Student: The target is a PilZ domain-containing protein from an unclassified Novosphingobium, possibly just one domain of it: MQPRQETRSPILWRVQVRAENGLRSFGHMIDLSAGGCCIEAEDKPPRIKSRILVRPDGLDGFAAQVQWVRGRQFGAAFDRPIYGPVLDHFVRKHAALAPYVSLGALG

The starting binder is a nanobody: DVQLVESGGGLVQPGGSLRLSCAASESISRNGVMAWYRQGPGEQRELVAVIIGEDITQYADSVKGRFTISRDNAKNMVYLLMSNLRPEDTAVYYCNRGRSAPWGQGTQVTVSS

Computed backbone of the complex, before any changes:
């Protein structure tokens, strides 16, 4: 049974985004769940449906596919869900001060 | 890839003010996140203030109304203006791009009478 919706936890964690062609860019992971994340790109976001590697500093990375793009924000679904205790560790370690909100300010 | 150097700390009396500076070795994206963290003796490093892009800011409850984060992208600088300082603000202060290693050496702020 598919759960209702994964709980998305607000975080602040700068990550590298690596495209299939090997080019790298940077963004900030602003929420996280077992199945995916939302990233605000520093520059151009990746294309919708493209495959990326999301690499937080010091980690090998998470293979993911871009599900949606909205301005500089994009959502990515991980190929493999993050194991619950590992997710809890990341969320606690990288907790944001408040949920990121960019409504209406920069489009 | 970017080196960040903190400065501006010192010894100050309660109620005093300090401005911390964070110098970046090269241009930082105008849309990127910059943040100040602090770590008191025997404590974990905690997030204090965030600036996202040019003007979206967030503050820890313990510093709201007393601290102001700002940035000057032309000079590759980020600042933390601290006012009405209290003994509990004593810590090493670090700037960072969102908990991205490596961390700088930080700058010590000591609030003591």
């Amino acid at each position: 049974m598919q759960p209702r919706q994964e709980t998305r936890s607000p975080i602040l964690w700068r990550v590298q985004v690596r495209a299939e062609n090997g080019l790298r860019s940077f963004g900030h992971m602003i929420d996280l769940s077992a199945g995916g994340c939302c990233i605000e790109a520093e520059d151009k976001p990746p294309r919708i449906k493209s495959r990326i590697l999301v690499r937080p500093d010091g980690l090998d990375g998470f293979a993911a596919q871009v599900q949606w793009v909205r301005g500089r924000q994009f959502g990515a679904a991980f190929d493999r869900p993050i194991y619950g205790p590992v997710l809890d560790h990341f969320v606690r370690k990288h907790a944001a001060l408040a949920p990121y909100v960019s409504l209406g300010a920069l489009g | 890839d970017v080196q960040l150097v903190e400065s501006g700390g010192g010894l100050v009396q309660p109620g005093g003010s300090l401005r911390l500076s964070c110098a970046a070795s090269e241009s930082i994206s105008r849309n990127g996140v910059m943040a100040w963290y602090r770590q008191g003796p025997g404590e974990q490093r905690e997030l204090v203030a965030v600036i996202i892009g040019e003007d979206i800011t967030q503050y820890a409850d313990s510093v709201k109304g007393r601290f102001t984060i700002s940035r000057d992208n032309a000079k590759n600088m980020v600042y933390l203006l601290m006012s009405n300082l209290r003994p509990e603000d004593t810590a090493v202060y670090y700037c960072n791009r969102g908990r991205s290693a490596p961390w700088g050496q930080g700058t010590q702020v000591t609030v003591s009478s």

Where do they meet?

Tutor: Numbering each chain sequentially, rather than by an antibody scheme, the binder's CDR1 lies against target Glu42, Arg72, Leu12 and His28. CDR2 and framework Leu47 cover a largely nonpolar patch that includes target Leu12, Leu97, Ala98 and Tyr100. CDR3 meets target Arg14, Asp57, Lys93 and His94, and also reaches His28 and Glu42. All structures and binding effects here are computed, not measured. Each variant is made from the best design so far, the incumbent, and compared with it.

Student: What happens with V50F and R99N together?

Tutor: The pair is predicted to be advantageous and becomes the incumbent. In CDR2, Val50 touches target Leu12, while the larger Phe50 reaches Leu97 too. In CDR3, Asn99 keeps the arginine's hydrogen bond to the target's Lys93 backbone and adds one to His94. A neutral amide may suit a lysine's neighborhood better than another positive charge, but neither edit can be credited separately.

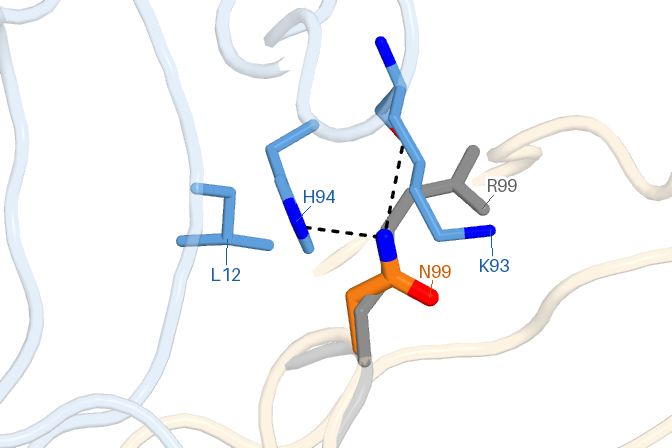
R99N with target Leu12, Lys93 and His94, showing the old side chain in gray, the new in orange and target residues in blue. Throughout, dashed lines are the polar contacts of just the one model drawn; the text goes by what most predictions agree on, which may be fewer bonds.

Student: And S29D with Q58E?

Tutor: They are predicted to be severely damaging, leaving no reliable binding pose. Binder Ser29 rests against target Glu42, so an aspartate could be repelled. Binder Gln58 grazes target Leu97 through Tyr100, a stretch with no positive side chain to pair with a glutamate. Either new charge could be responsible.

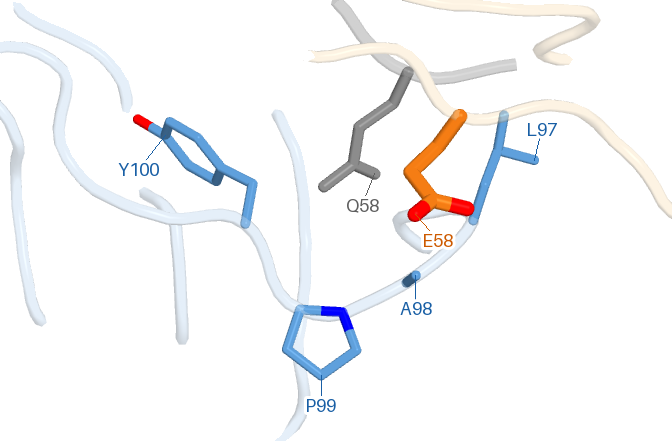
Q58E with target Leu97, Ala98, Pro99 and Tyr100.

Student: How about F50L and Q58F?

Tutor: This combination is computed to be strongly unfavorable, and the complex cannot be modelled with confidence. Leucine replaces the binder's ring against target Leu12 and Leu97, while phenylalanine replaces the polar Gln58. Both might seem suited to a nonpolar patch, so shape or lost hydrogen-bonding ability may be the problem.

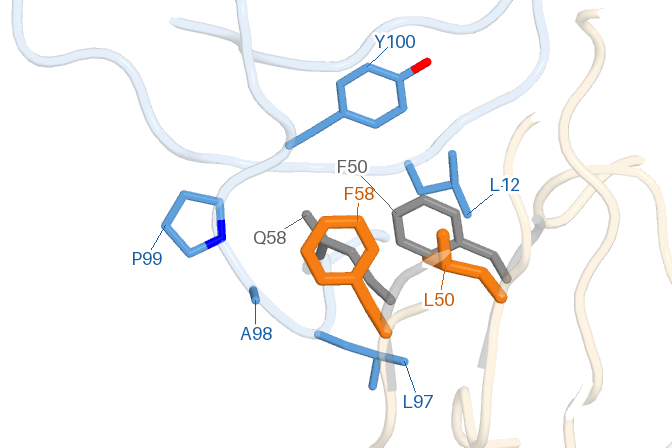
Q58F and F50L with target Leu12, Leu97, Ala98, Pro99 and Tyr100.

Student: What does A101E do in CDR3?

Tutor: It is predicted to be tolerated, with no real gain, so the incumbent stays. Binder residue 101 hydrogen-bonds to target Asp57 through its backbone, whichever side chain it carries. Glutamate adds packing against Asp57 but brings like charges close, and these effects may cancel.

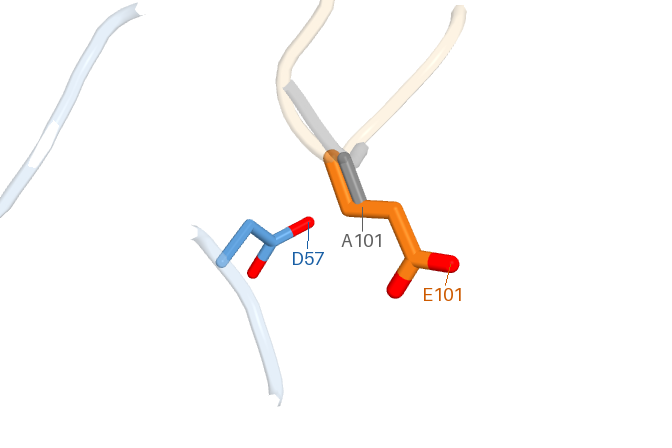
A101E with target Asp57.

Student: What about G32A in CDR1?

Tutor: That edit is predicted to be helpful and is carried forward. Binder Gly32 only brushes target Glu42, whereas alanine's methyl group packs against it. Nearby, binder Ser29 regains a hydrogen bond to the Glu42 backbone, and binder Asn31 forms one to target Arg72. Replacing a flexible glycine may steady the loop as well as fill space.

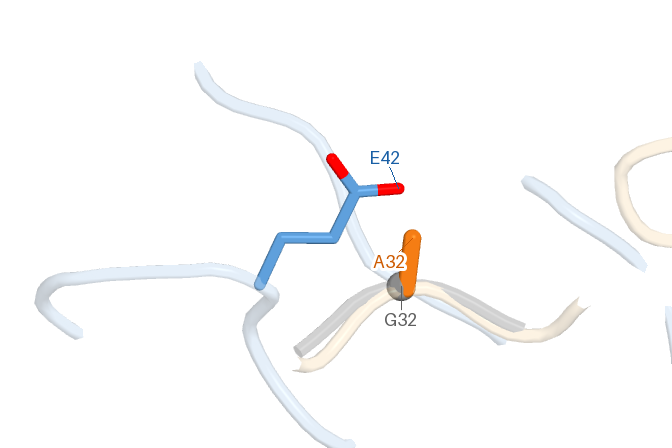
G32A with target Glu42.

Student: How does I52F fare in CDR2?

Tutor: It is computed to be unfavorable. Binder Ile52 sits against target His28 and Tyr100. Phenylalanine keeps His28 and reaches Glu40 and Leu103, but leaves Tyr100, and binder Ser29 stops packing on target Glu42. The ring may be too bulky to fit without disturbing its neighbors.

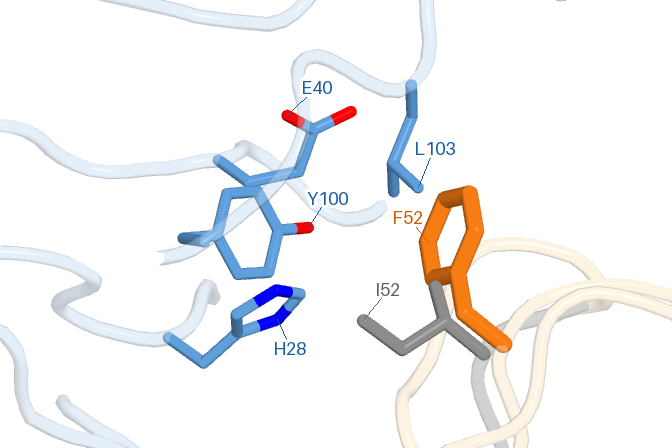
I52F with target His28, Glu40, Tyr100 and Leu103.

Student: And A101E now that Ala32 is present?

Tutor: Again it is predicted to be harmless, and it is not kept. The backbone bond to target Asp57 persists and glutamate adds packing there, while binder Gln58 loses a hydrogen bond to the target's Pro99 backbone.

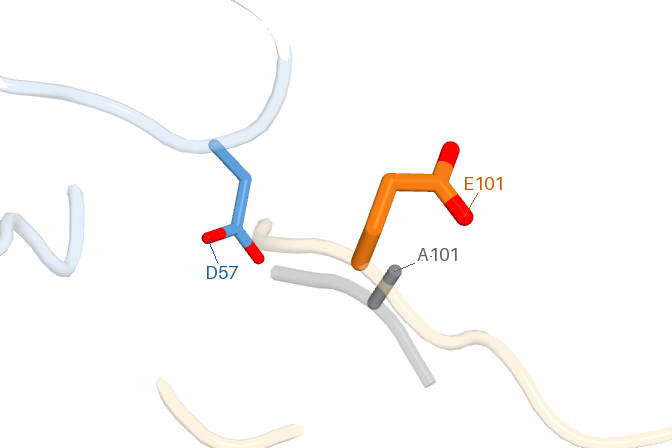
A101E with target Asp57.

Student: What of S100N next door?

Tutor: The edit is predicted to be harmful. Binder Ser100 hardly reaches target Arg14 and Asp57; asparagine packs on both and hydrogen-bonds to the Arg14 backbone. However, binder Ser29 loses packing on target Glu42, and binder Ile56 on target Tyr100, although binder Phe50 picks up that tyrosine. A local gain may cost a better fit elsewhere.

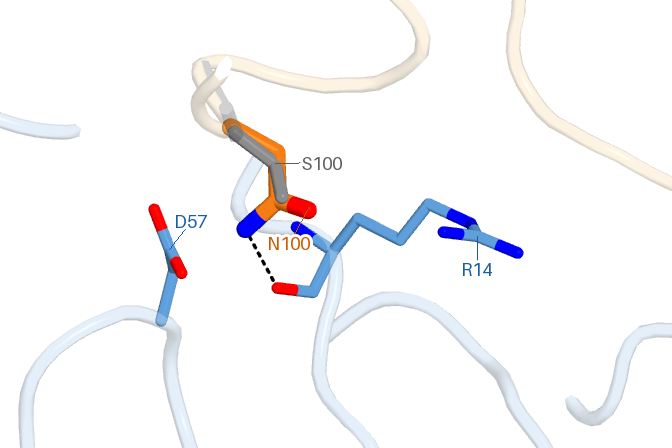
S100N with target Arg14 and Asp57.

Student: What comes of S29N with G98A?

Tutor: Together they are predicted to be tolerated, without displacing the incumbent. Binder Asn29 trades serine's bond to the target's Glu42 backbone for one to Asp43. Binder Ala98 keeps glycine's backbone-to-backbone bond with target Arg14 and adds packing on Leu12, Trp13 and Arg14. Possibly offsetting that, binder Ile52 and Ile56 lose contact with target His28 and Tyr100, respectively.

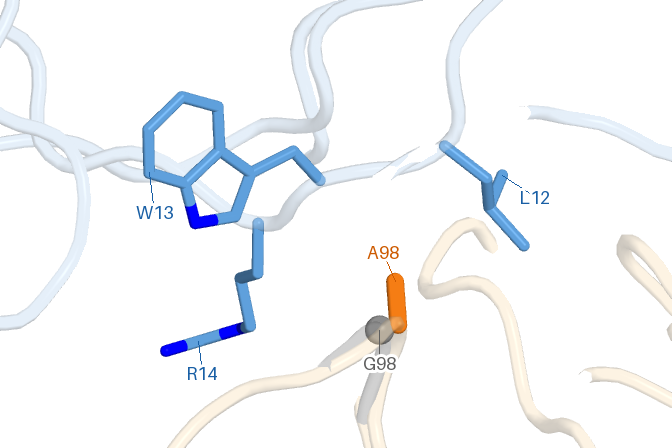
G98A with target Leu12, Trp13 and Arg14.

Student: What about N31I in CDR1?

Tutor: It is predicted to be very damaging, and no dependable pose emerges. Binder Asn31 packs on target Glu42 and Arg72, hydrogen-bonding to the former's backbone and to the latter. An isoleucine side chain cannot form hydrogen bonds, and probably sits poorly between two charged residues.

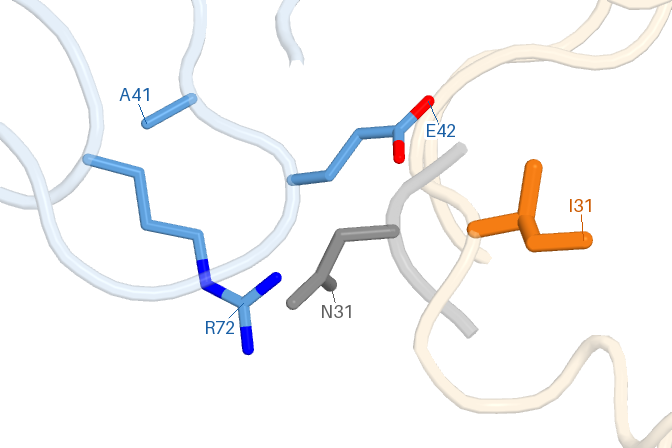
N31I with target Ala41, Glu42 and Arg72.

Student: And R97S in CDR3?

Tutor: That is computed to be highly unfavorable, again without a trustworthy pose. Binder Arg97 packs against target Arg14 despite their shared positive charge. Serine removes the repulsion but also most of the side chain, which suggests that the packing outweighs the electrostatic cost.

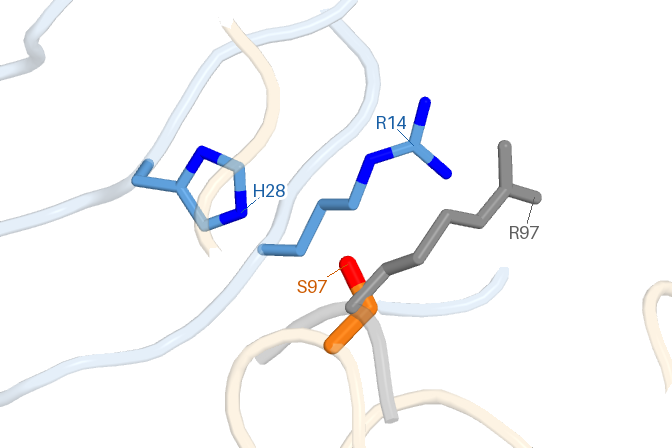
R97S with target Arg14 and His28.

Student: Does F50Y change anything?

Tutor: It is predicted to be harmless but no improvement, so Phe50 stays. Either ring packs on target Leu12 and Leu97, and the hydroxyl gains no hydrogen bond to the target. Binder Gln58 loses its bonds to the target's Ala98 and Pro99 backbone, apparently at little net cost.

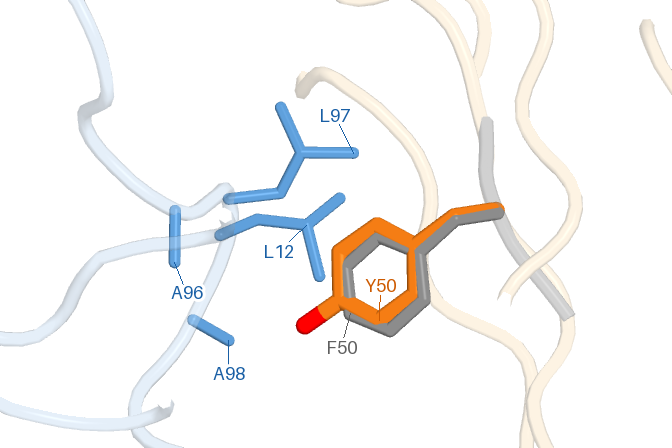
F50Y with target Leu12, Ala96, Leu97 and Ala98.

Student: What if I52F comes with E54R?

Tutor: The pair is predicted to be harmful. Binder residue 54 has no lasting target contact with either charge. Phe52 keeps target His28 and Tyr100 this time and adds Glu40, but binder Ser29 and Ile56 lose packing on target Glu42 and Tyr100, respectively. Since I52F also fares worse alone, the ring is the likelier cause.

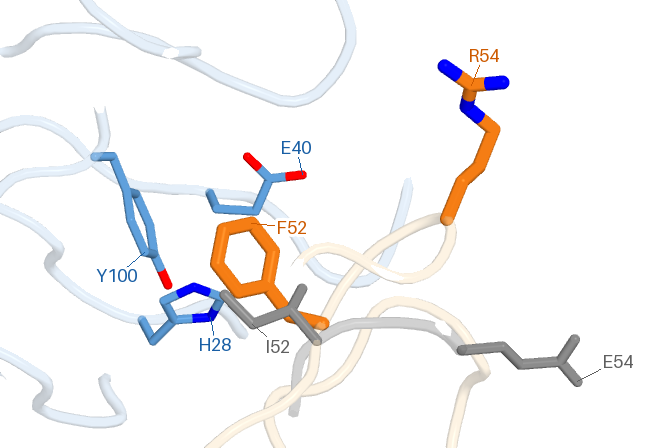
I52F and E54R with target His28, Glu40 and Tyr100.

Student: How about F50V with A101E?

Tutor: This variant is computed to be favorable and becomes the incumbent. Restored binder Val50 reaches both target Leu12 and Leu97, so that patch needs no ring. Binder Glu101 keeps the backbone bond to target Asp57 and packs against it. A101E alone is neutral, pointing to valine or the combination. The contacts don't explain the gain, as several are lost, including binder Asn31's bond to target Arg72.

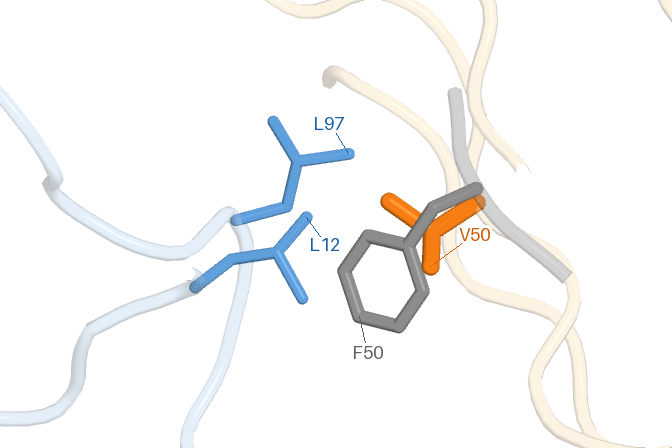
F50V with target Leu12 and Leu97.

Student: What does S100G do?

Tutor: It is predicted to be damaging. Binder Ser100 only skims target Arg14 and Asp57, and glycine makes no persistent contact. Binder Glu101 stops packing on Asp57 and binder Leu47 leaves target Leu12, although binder Asn31 and Gln58 recover hydrogen bonds. With asparagine also worse, serine may be small enough to fit without loosening the loop as glycine can.

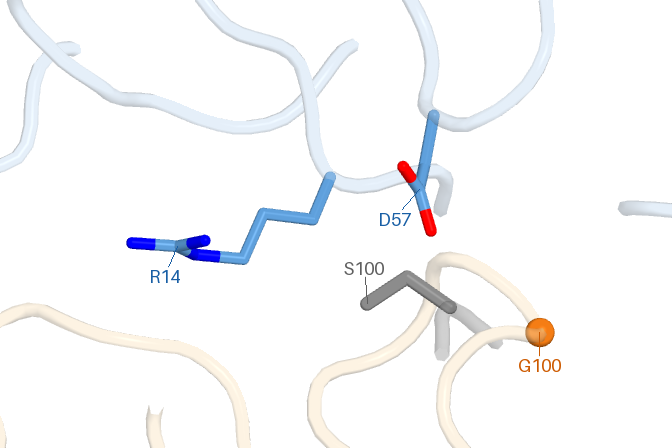
S100G with target Arg14 and Asp57.

Student: And S29L with A35R?

Tutor: These are predicted to be very harmful. Leu29 gives up the binder serine's packing and hydrogen bond at target Glu42. Binder Ala35 lightly touches target Leu12, whereas the long Arg35 hydrogen-bonds to the backbone of target Leu12, His94 and Ala95. The pose shifts, and binder Asn31 leaves target Glu42 and Arg72. Arginine may wedge the partners out of position, though its effect cannot be separated from leucine's.

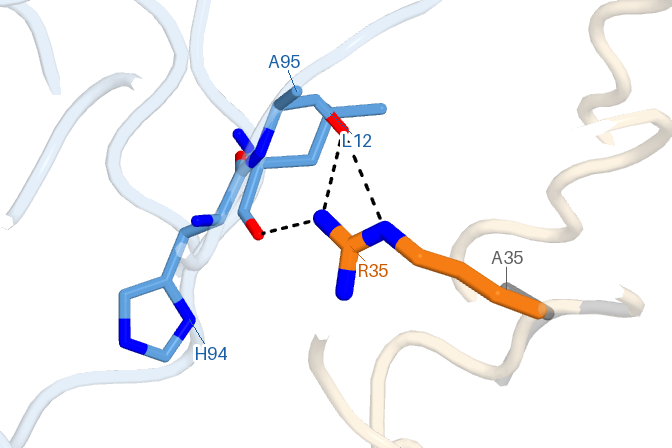
A35R with target Leu12, His94 and Ala95, with the old binder laid onto the new pose.

Student: What about R97Y?

Tutor: It is computed to be unfavorable. Binder Tyr97 still packs on target Arg14, without the like charge, and its backbone hydrogen-bonds to target His28. Contacts rearrange elsewhere, with binder Leu47 leaving target Leu12 and binder Ile56 moving from target Tyr100 to Val101. Tyrosine does less harm than serine, suggesting that bulk helps but arginine's flexible reach fits better.

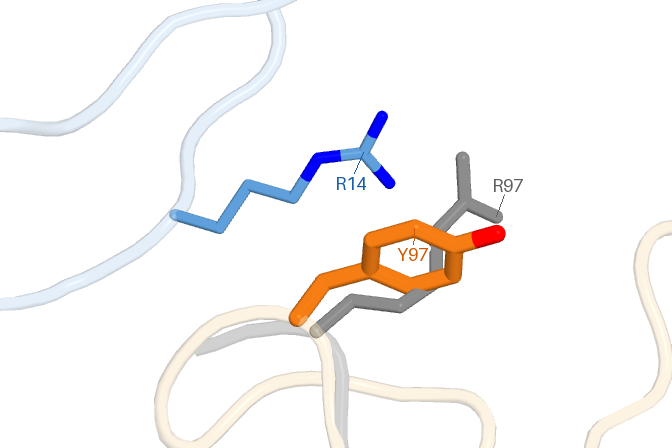
R97Y with target Arg14.

Student: How does A32V fare?

Tutor: It is predicted to be advantageous and is kept. Binder Ala32 packs on target Glu42, whereas Val32 meets Leu103, a natural partner for a branched nonpolar side chain. Binder Val33, Ile52 and Ile56 gain packing on target Tyr100, Leu103 and Val101, respectively. Binder Ser29 and Asn31 lose their bonds to the Glu42 backbone, so the broader hydrophobic contact seems to more than compensate.

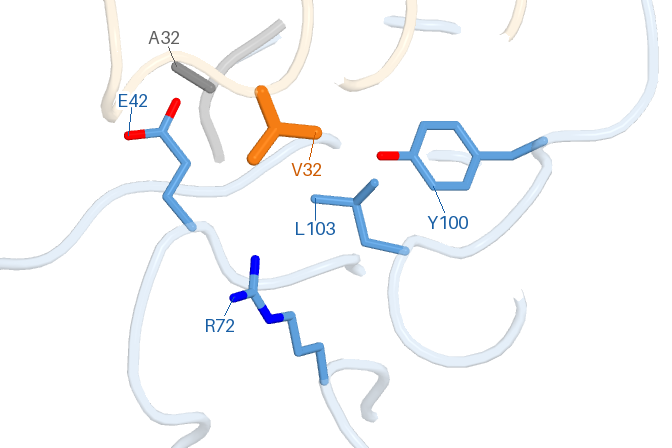
A32V with target Glu42, Arg72, Tyr100 and Leu103.

Student: Which design is best overall?

Tutor: The A32V variant, which differs from the start by G32V, R99N and A101E: DVQLVESGGGLVQPGGSLRLSCAASESISRNVVMAWYRQGPGEQRELVAVIIGEDITQYADSVKGRFTISRDNAKNMVYLLMSNLRPEDTAVYYCNRGNSEPWGQGTQVTVSS

It is predicted to be far better than the starting nanobody, and its modelled interface is confident.

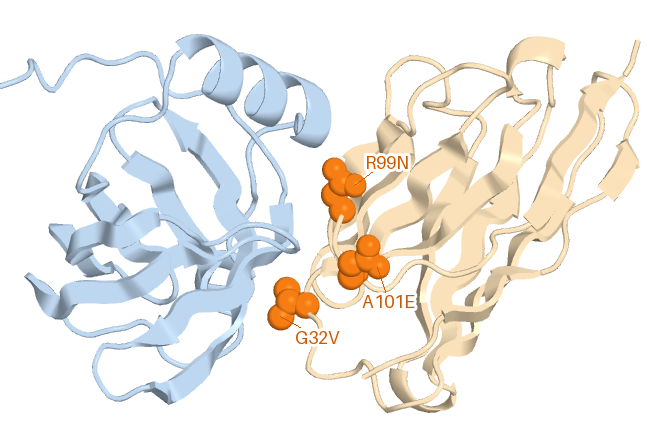
The whole final complex, with the target pale blue, the binder pale orange and side chains that differ from the start as orange spheres.

Student: So what does this target want from a binder?

Tutor: The predictions favor compact, branched nonpolar side chains over its hydrophobic surface. Binder Val32, Val33, Leu47, Val50, Ile52 and Ile56 together cover target Leu12, His28, Leu97, Tyr100, Val101, Leu103 and Leu106. A ring is accommodated at binder position 50 but disfavored at 52.

Around that core, they favor a long Arg97 against target Arg14, a small residue 98 bonding to Arg14 backbone to backbone, Asn99 bonding to target Lys93 and His94, and serine at 100. Binder residue 101 holds target Asp57 through its backbone and accepts alanine or glutamate. Binder Gln58 bonds to the target's Pro99 backbone, and binder Arg30 forms a salt bridge with target Asp43.

They argue against shortening binder Arg97, replacing Asn31 with isoleucine, or swapping Ser100 for glycine or asparagine. Aspartate or leucine at 29, arginine at 35, and glutamate or phenylalanine at 58 also look risky, though each appears only in a paired edit. Extra contacts at one position seem worthwhile only if the rest of the interface still fits.